Student: The target is the NIF system FeS cluster assembly NifU C-terminal domain-containing protein from Microbacterium.

Target sequence: MTTTLDDLQKMLSVDGYTLSVETDQDRTNAVITAGEGICSDCLVPKVVLTGMLAKALDVPADKISLEYPDDQTH

Starting nanobody, numbered sequentially along the chain: EVQLVESGGGLVQPGGSLTLSCAASGFTVSEAIMAWYRQAPGKKRELVAGVDDDGDTLYMDSVKGRFTISRDNAKNSVYLQMNSLRAEDTAVYYCAAIRLDGRIRIYWGQGTLVTVSS

Co-folded model of the target and the binder:
């Protein structure tokens, strides 16, 4: 049983994270943002979430770029 | 409720081998993403190896070919076989479970120390 993109978005939203996904040519760009007051470094490692996304989207993990909230807080 | 208990850590010479064990209770390991992390002094905790509910594995590049994660569903346990150990593998190793139950949760064991020293 494979978790869908919709499932991942819903599960992340429970903890105050928004997952946005855009496909550009054969690249997949995923960005997670944290809502007001939400821990920006409390997510599972990128490689784990990238693996979940790869299965949900049926694309190779090395074609996914994933940005975390603490990547963007600089 | 959820418990992860690591064992098998110790002192070993470079080039040696160790097997780490993680006994899980309160959930079924085949329904989770199971992983080993490590934390060396002064460094961030980092993912070493993982196995998901489909049985797919992943490894950090520096351990590929040397470490093997495995899962024993009958014993509700996961293992990390570590071969060709190096000084830079010295760390506290943690078993982790990532469970999906309406949200993404990560559970940690208490850790087991591996020291690789000549």
């Amino acid at each position: 049983m494979t978790t869908t993109l919709d499932d991942l978005q819903k599960m992340l939203s429970v903890d105050g994270y928004t997952l946005s996904v855009e496909t550009d040519q054969d690249r997949t760009n995923a960005v997670i943002t944290a809502g007001e007051g939400i821990c920006s470094d409390c997510l599972v490692p990128k490689v784990v979430l990238t693996g979940m996304l790869a299965k949900a989207l049926d694309v190779p993990a090395d074609k996914i770029s994933l940005e975390y909230p603490d990547d963007q807080t600089h | 409720e959820v418990q992860l208990v690591e064992s098998g850590g110790g002192l070993v010479q470079p080039g040696g081998s160790l097997t780490l064990s993680c006994a899980a209770s309160g959930f079924t390991v085949s329904e989770a993403i199971m992983a080993w992390y490590r934390q060396a002094p002064g460094k961030k905790r980092e993912l070493v190896a993982g196995v998901d509910d489909d049985g797919d594995t992943l490894y950090m590049d520096s351990v590929k070919g040397r470490f093997t994660i495995s899962r024993d569903n009958a014993k509700n346990s996961v293992y990390l076989q570590m071969n060709s150990l190096r000084a830079e593998d010295t760390a506290v190793y943690y078993c982790a479970a990532i469970r999906l139950d309406g949200r993404i949760r990560i559970y940690w064991g208490q850790g087991t120390l591996v020291t690789v020293s000549s």

Tutor: All the structures and binding outcomes we discuss are computed predictions, not measurements.

Student: The first trial is I98→N, in the binder's CDR3. What happens?

Tutor: Predicted affinity falls sharply. I98 rests against the target's V44 and V48, and with asparagine the binder has no reliable placement. A polar amide is probably a poor partner for these hydrophobic valines. The starting design remains the template, meaning the best design so far, on which each trial builds.

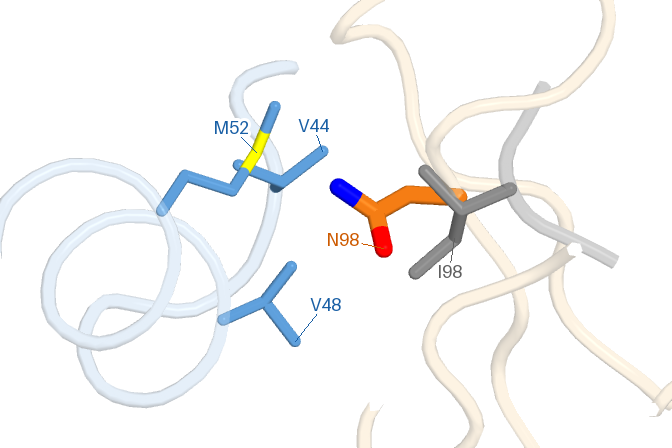
Binder substitution I98→N beside target V44, V48 and M52, with the old side chain gray, the new one orange and target residues blue. Only one of the repeated predictions is pictured each time, with dashes for its possible hydrogen bonds; a bond that most other predictions lack is treated as absent in the text.

Student: What about G102→I together with R103→H, also in CDR3?

Tutor: There is a large fall in predicted affinity. In the template, G102 grazes target M11 and V14, while R103 lies against V14 and forms a salt bridge with target D15. The variant's position on the target is uncertain, and I cannot divide the blame between the substitutions.

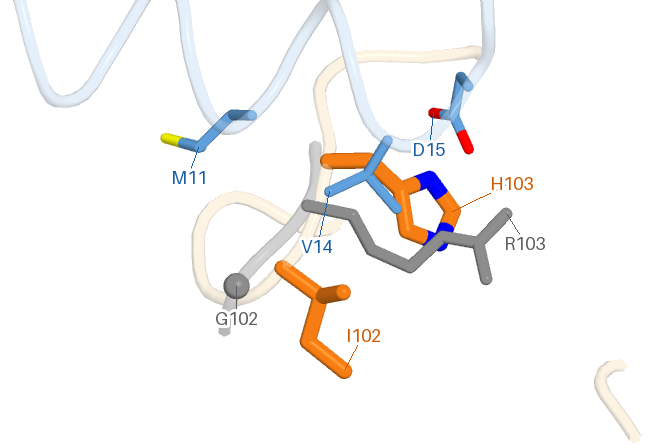
Binder substitutions G102→I and R103→H near target M11, V14 and D15.

Student: How does I98→A fare?

Tutor: Predicted affinity falls far below the template's. No dependable complex emerges, but alanine's methyl group is presumably too small to cover target V44 and V48 as isoleucine does. Being nonpolar seems insufficient here.

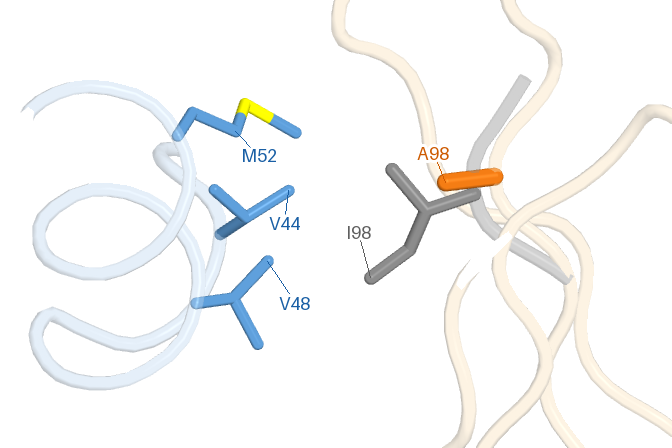
Binder substitution I98→A, laid onto the template's pose, with target V44, V48 and M52.

Student: And R103→N by itself?

Tutor: That makes predicted affinity fall steeply. Asparagine is short and neutral, so it cannot reproduce arginine's salt bridge to target D15. This is a likely cause, though there is no trustworthy bound structure to inspect.

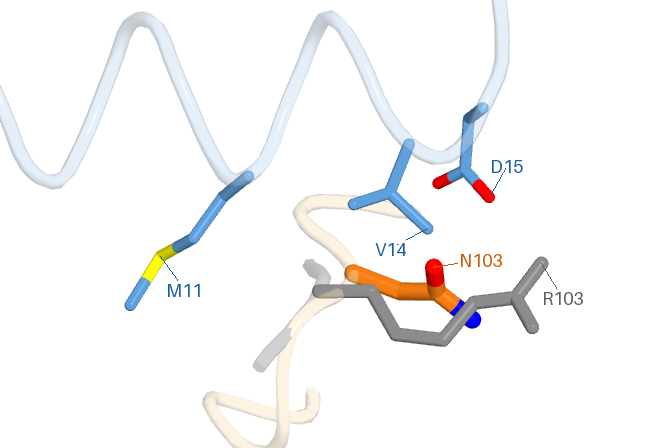
Binder substitution R103→N with target M11, V14 and D15.

Student: What does L58→F do in CDR2?

Tutor: Predicted affinity rises substantially. Leucine contacts target V47, whereas phenylalanine reaches both V47 and V48, so the broad ring probably covers this hydrophobic stretch of helix more fully. Elsewhere, binder K44 gains a salt bridge to target D41, and binder I104 loses contact with target M11. The F58 design becomes the template.

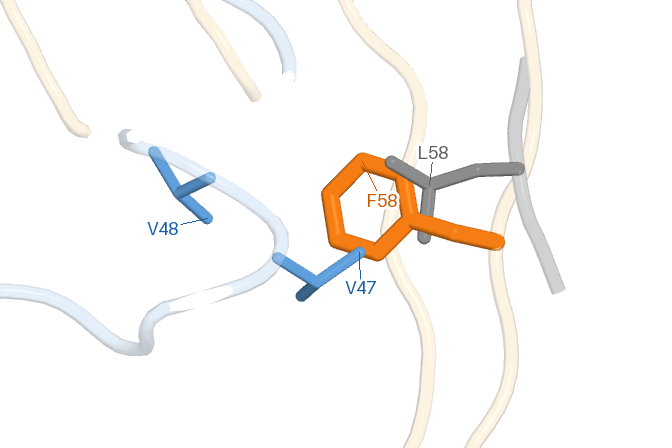
Binder substitution L58→F beside target V47 and V48.

Student: On that template, what comes of I98→W with R103→T?

Tutor: The pair brings a steep fall in predicted affinity. Tryptophan keeps target V44 but trades V48 for P45, while threonine keeps target V14 without the bridge to D15. Binder I104 gains a backbone hydrogen bond to D15, but binder K44, L100 and I106 lose their contacts with target D41, M52 and V44, respectively. This suggests a shifted interface, which either substitution could cause.

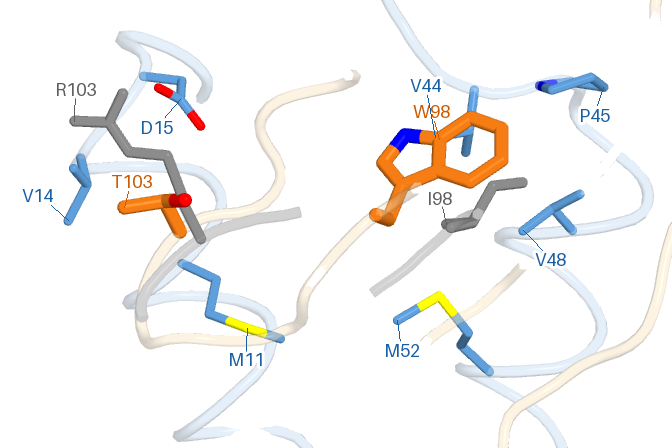
Binder substitutions I98→W and R103→T with target M11, V14, D15, V44, P45, V48 and M52.

Student: Suppose the only substitution is R103→I?

Tutor: Predicted affinity again falls a long way. Isoleucine still sits against target V14 but cannot pair with D15. Binder D53 gains a hydrogen bond to the backbone of target M1, and binder I104 regains target M11, yet these apparently cannot make up for the missing charge.

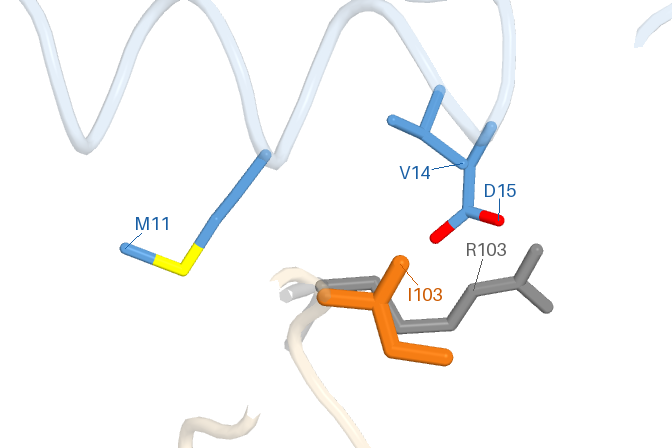
Binder substitution R103→I near target M11, V14 and D15.

Student: What is the result of I98→V?

Tutor: Predicted affinity falls. Valine shares isoleucine's branching next to the backbone but is one carbon smaller, and it holds target V44 while losing V48. That extra reach appears to matter.

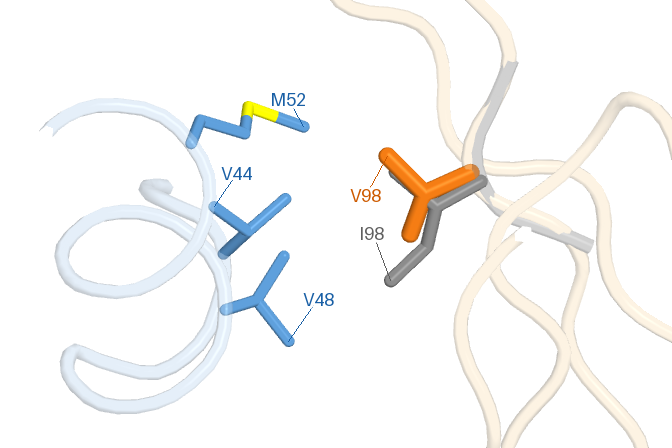
Binder substitution I98→V with target V44, V48 and M52.

Student: And L100→F, further along CDR3?

Tutor: The result is a fall in predicted affinity. Leucine nestles against target M11 and M52; phenylalanine keeps both and adds M1. The contacts alone don't explain the loss, though a rigid ring may fit these methionines less well.

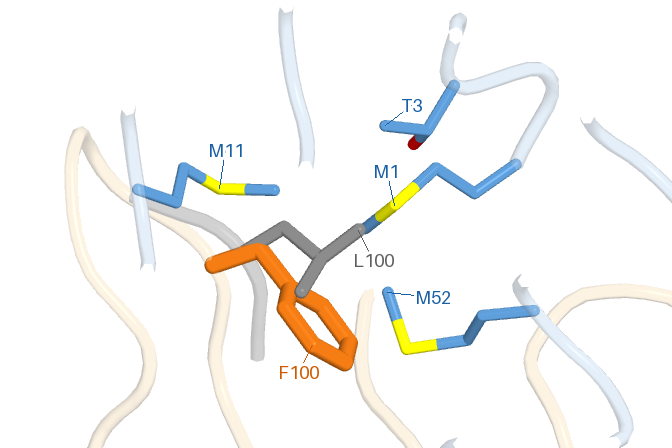
Binder substitution L100→F among target M1, T3, M11 and M52.

Student: How does I33→T in CDR1 turn out?

Tutor: Predicted affinity rises. In this template, isoleucine only brushes target V48 and M52, and threonine brushes just V48, so no new contact accounts for the gain. Perhaps a smaller, more polar residue suits a lightly packed spot. T33 joins F58 in the template.

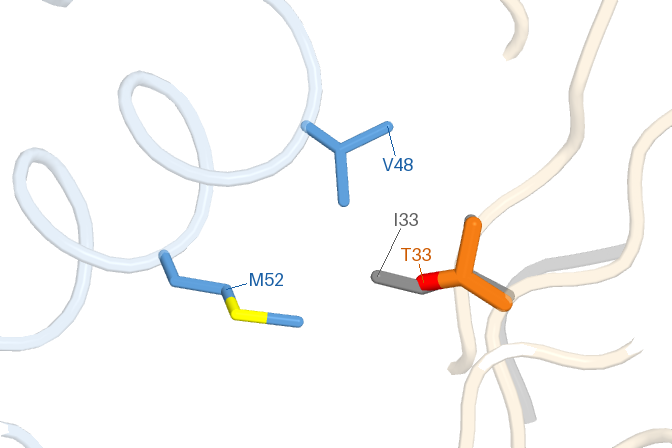
Binder substitution I33→T beside target V48 and M52.

Student: What happens with T28→A in CDR1 plus I106→T in CDR3?

Tutor: Together they give a rise in predicted affinity. Binder position 28 has no persistent target contact before or after, while position 106 goes from packing against target V44 to merely skimming it. That offers no clear explanation, and neither substitution can take sole credit. Both are carried into the template.

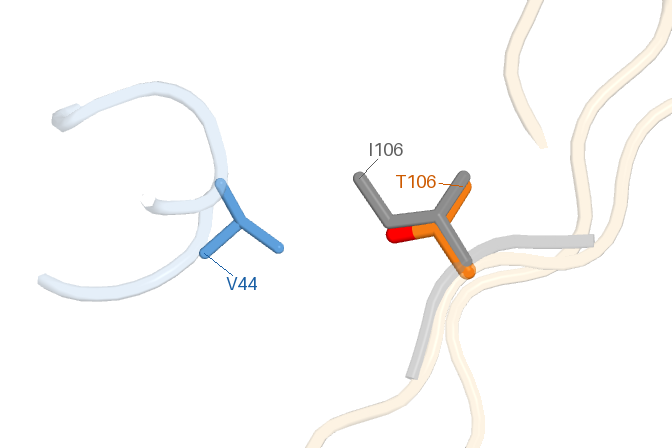
Binder substitution I106→T next to target V44.

Student: What if F58→L restores the original leucine?

Tutor: Predicted affinity falls heavily. Leucine retains target V47 but gives up V48, and a salt bridge that this template has between binder D53 and target K55 disappears. The reversal supports the idea that the ring helps by spanning both valines.

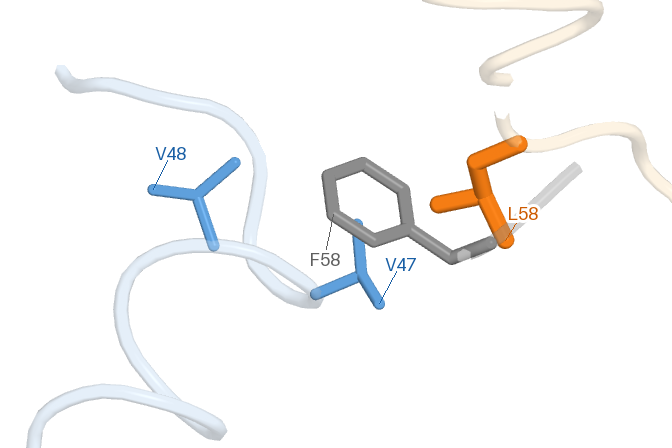
Binder substitution F58→L with target V47 and V48.

Student: How about I98→L?

Tutor: A large fall in predicted affinity follows. Where isoleucine meets target V44 and V48, the leucine variant yields no convincing bound arrangement. The two residues are isomers with similar hydrophobicity, so the site probably discriminates by shape, including where the side chain branches.

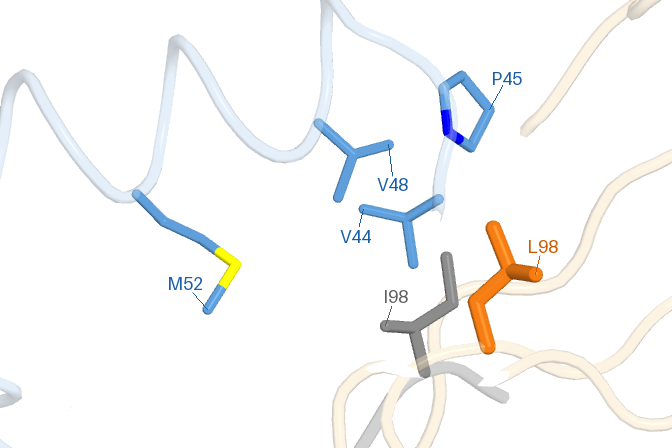
Binder substitution I98→L near target V44, P45, V48 and M52.

Student: What does the trial of L100→Y show?

Tutor: Predicted affinity falls. In the current template, L100 touches target T3, M11 and M52; tyrosine keeps those methionines but exchanges T3 for M1. Target K55 also loses its bridge to binder D53 and gains one to binder D56. As with phenylalanine, an aromatic ring seems less suitable than leucine.

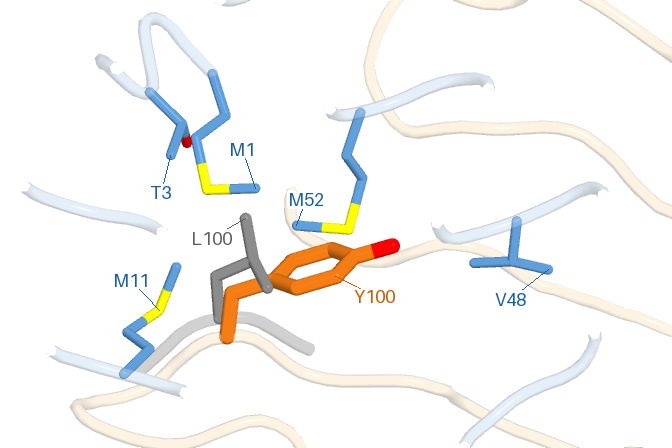
Binder substitution L100→Y among target M1, T3, M11, V48 and M52.

Student: And L100→F combined with D101→S?

Tutor: Here too, predicted affinity falls. Phenylalanine keeps target M11 and M52 but loses T3. Serine makes glancing contact with M11, where aspartate had no lasting target partner. The result agrees with the earlier L100→F trial, but leaves serine's own effect unknown.

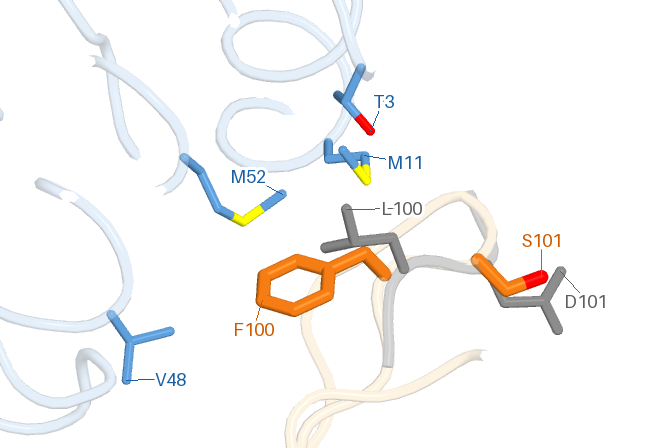
Binder substitutions L100→F and D101→S with target T3, M11, V48 and M52.

Student: Where does I98→F leave the design?

Tutor: Its predicted affinity falls sharply. Phenylalanine preserves the contacts with target V44 and V48 and even adds P45, so lost partners are not the explanation. Alongside the other variants at binder position 98, this suggests that exact fit matters more than touching additional residues.

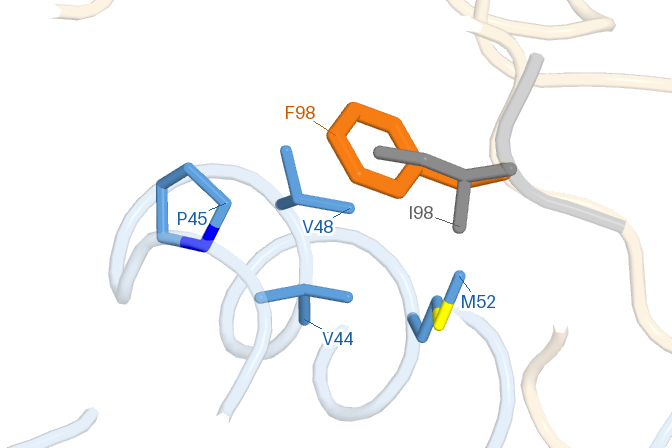
Binder substitution I98→F beside target V44, P45, V48 and M52.

Student: What is the effect of R103→Y?

Tutor: Predicted affinity falls by a wide margin. Tyrosine maintains contact with target V14, but the salt bridge to D15 is gone. As with isoleucine here, packing apparently cannot replace a positive charge on a long side chain.

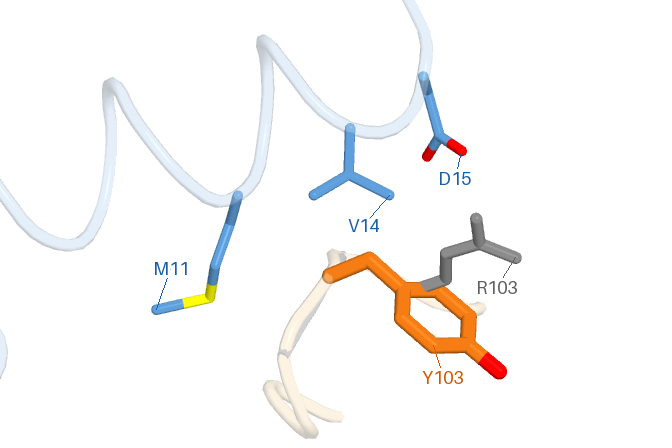
Binder substitution R103→Y near target M11, V14 and D15.

Student: What about restoring two isoleucines, with T33→I and T106→I?

Tutor: Predicted affinity falls, so the template stands. Binder position 33 switches from target V48, against which T33 now rests, to M52, and position 106 regains firmer contact with target V44. The outcome fits the earlier gain from I33→T, but does not isolate the role of position 106.

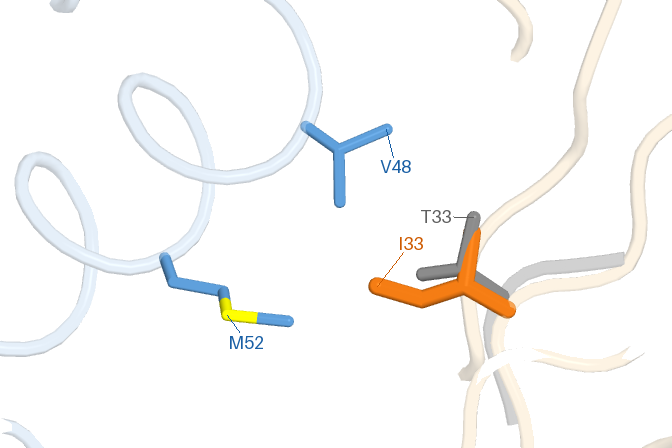
Binder substitution T33→I with target V48 and M52.

Student: Which design is best overall?

Tutor: The one carrying T28→A, I33→T, L58→F and I106→T. Its predicted affinity is far above that of the starting nanobody, and its interface is modelled with confidence.

Final sequence: EVQLVESGGGLVQPGGSLTLSCAASGFAVSEATMAWYRQAPGKKRELVAGVDDDGDTFYMDSVKGRFTISRDNAKNSVYLQMNSLRAEDTAVYYCAAIRLDGRIRTYWGQGTLVTVSS

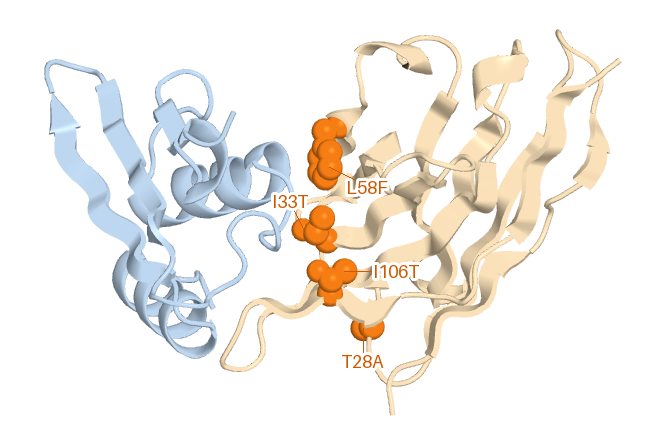
The whole final complex, with the target pale blue, the binder pale orange and the side chains that differ from the start as orange spheres.

Student: So what does this target want from a binder?

Tutor: The predictions favor closely fitted hydrophobic contacts supported by salt bridges. On the target's V44, V47 and V48 patch, they favor phenylalanine at binder position 58, spanning V47 and V48, and specifically isoleucine at 98, spanning V44 and V48. They prefer leucine at binder position 100, against target T3, M11 and M52, and arginine at 103, which lies along target V14 and pairs with D15.

Around these, threonine is preferred to isoleucine at binder position 33, while A28 and T106 are supported only as a pair. In the final model, binder D52, D53 and D54 form salt bridges with target K55, binder framework residues Y37 and L47 meet target P45, and binder I104 meets target L12, although no trial varies those binder positions.

The predictions argue against shrinking, enlarging or reshaping the binder's I98, returning F58 to leucine, putting an aromatic ring at 100, or giving up the positive charge of R103. They also caution against choosing a side chain simply because it touches more of the target.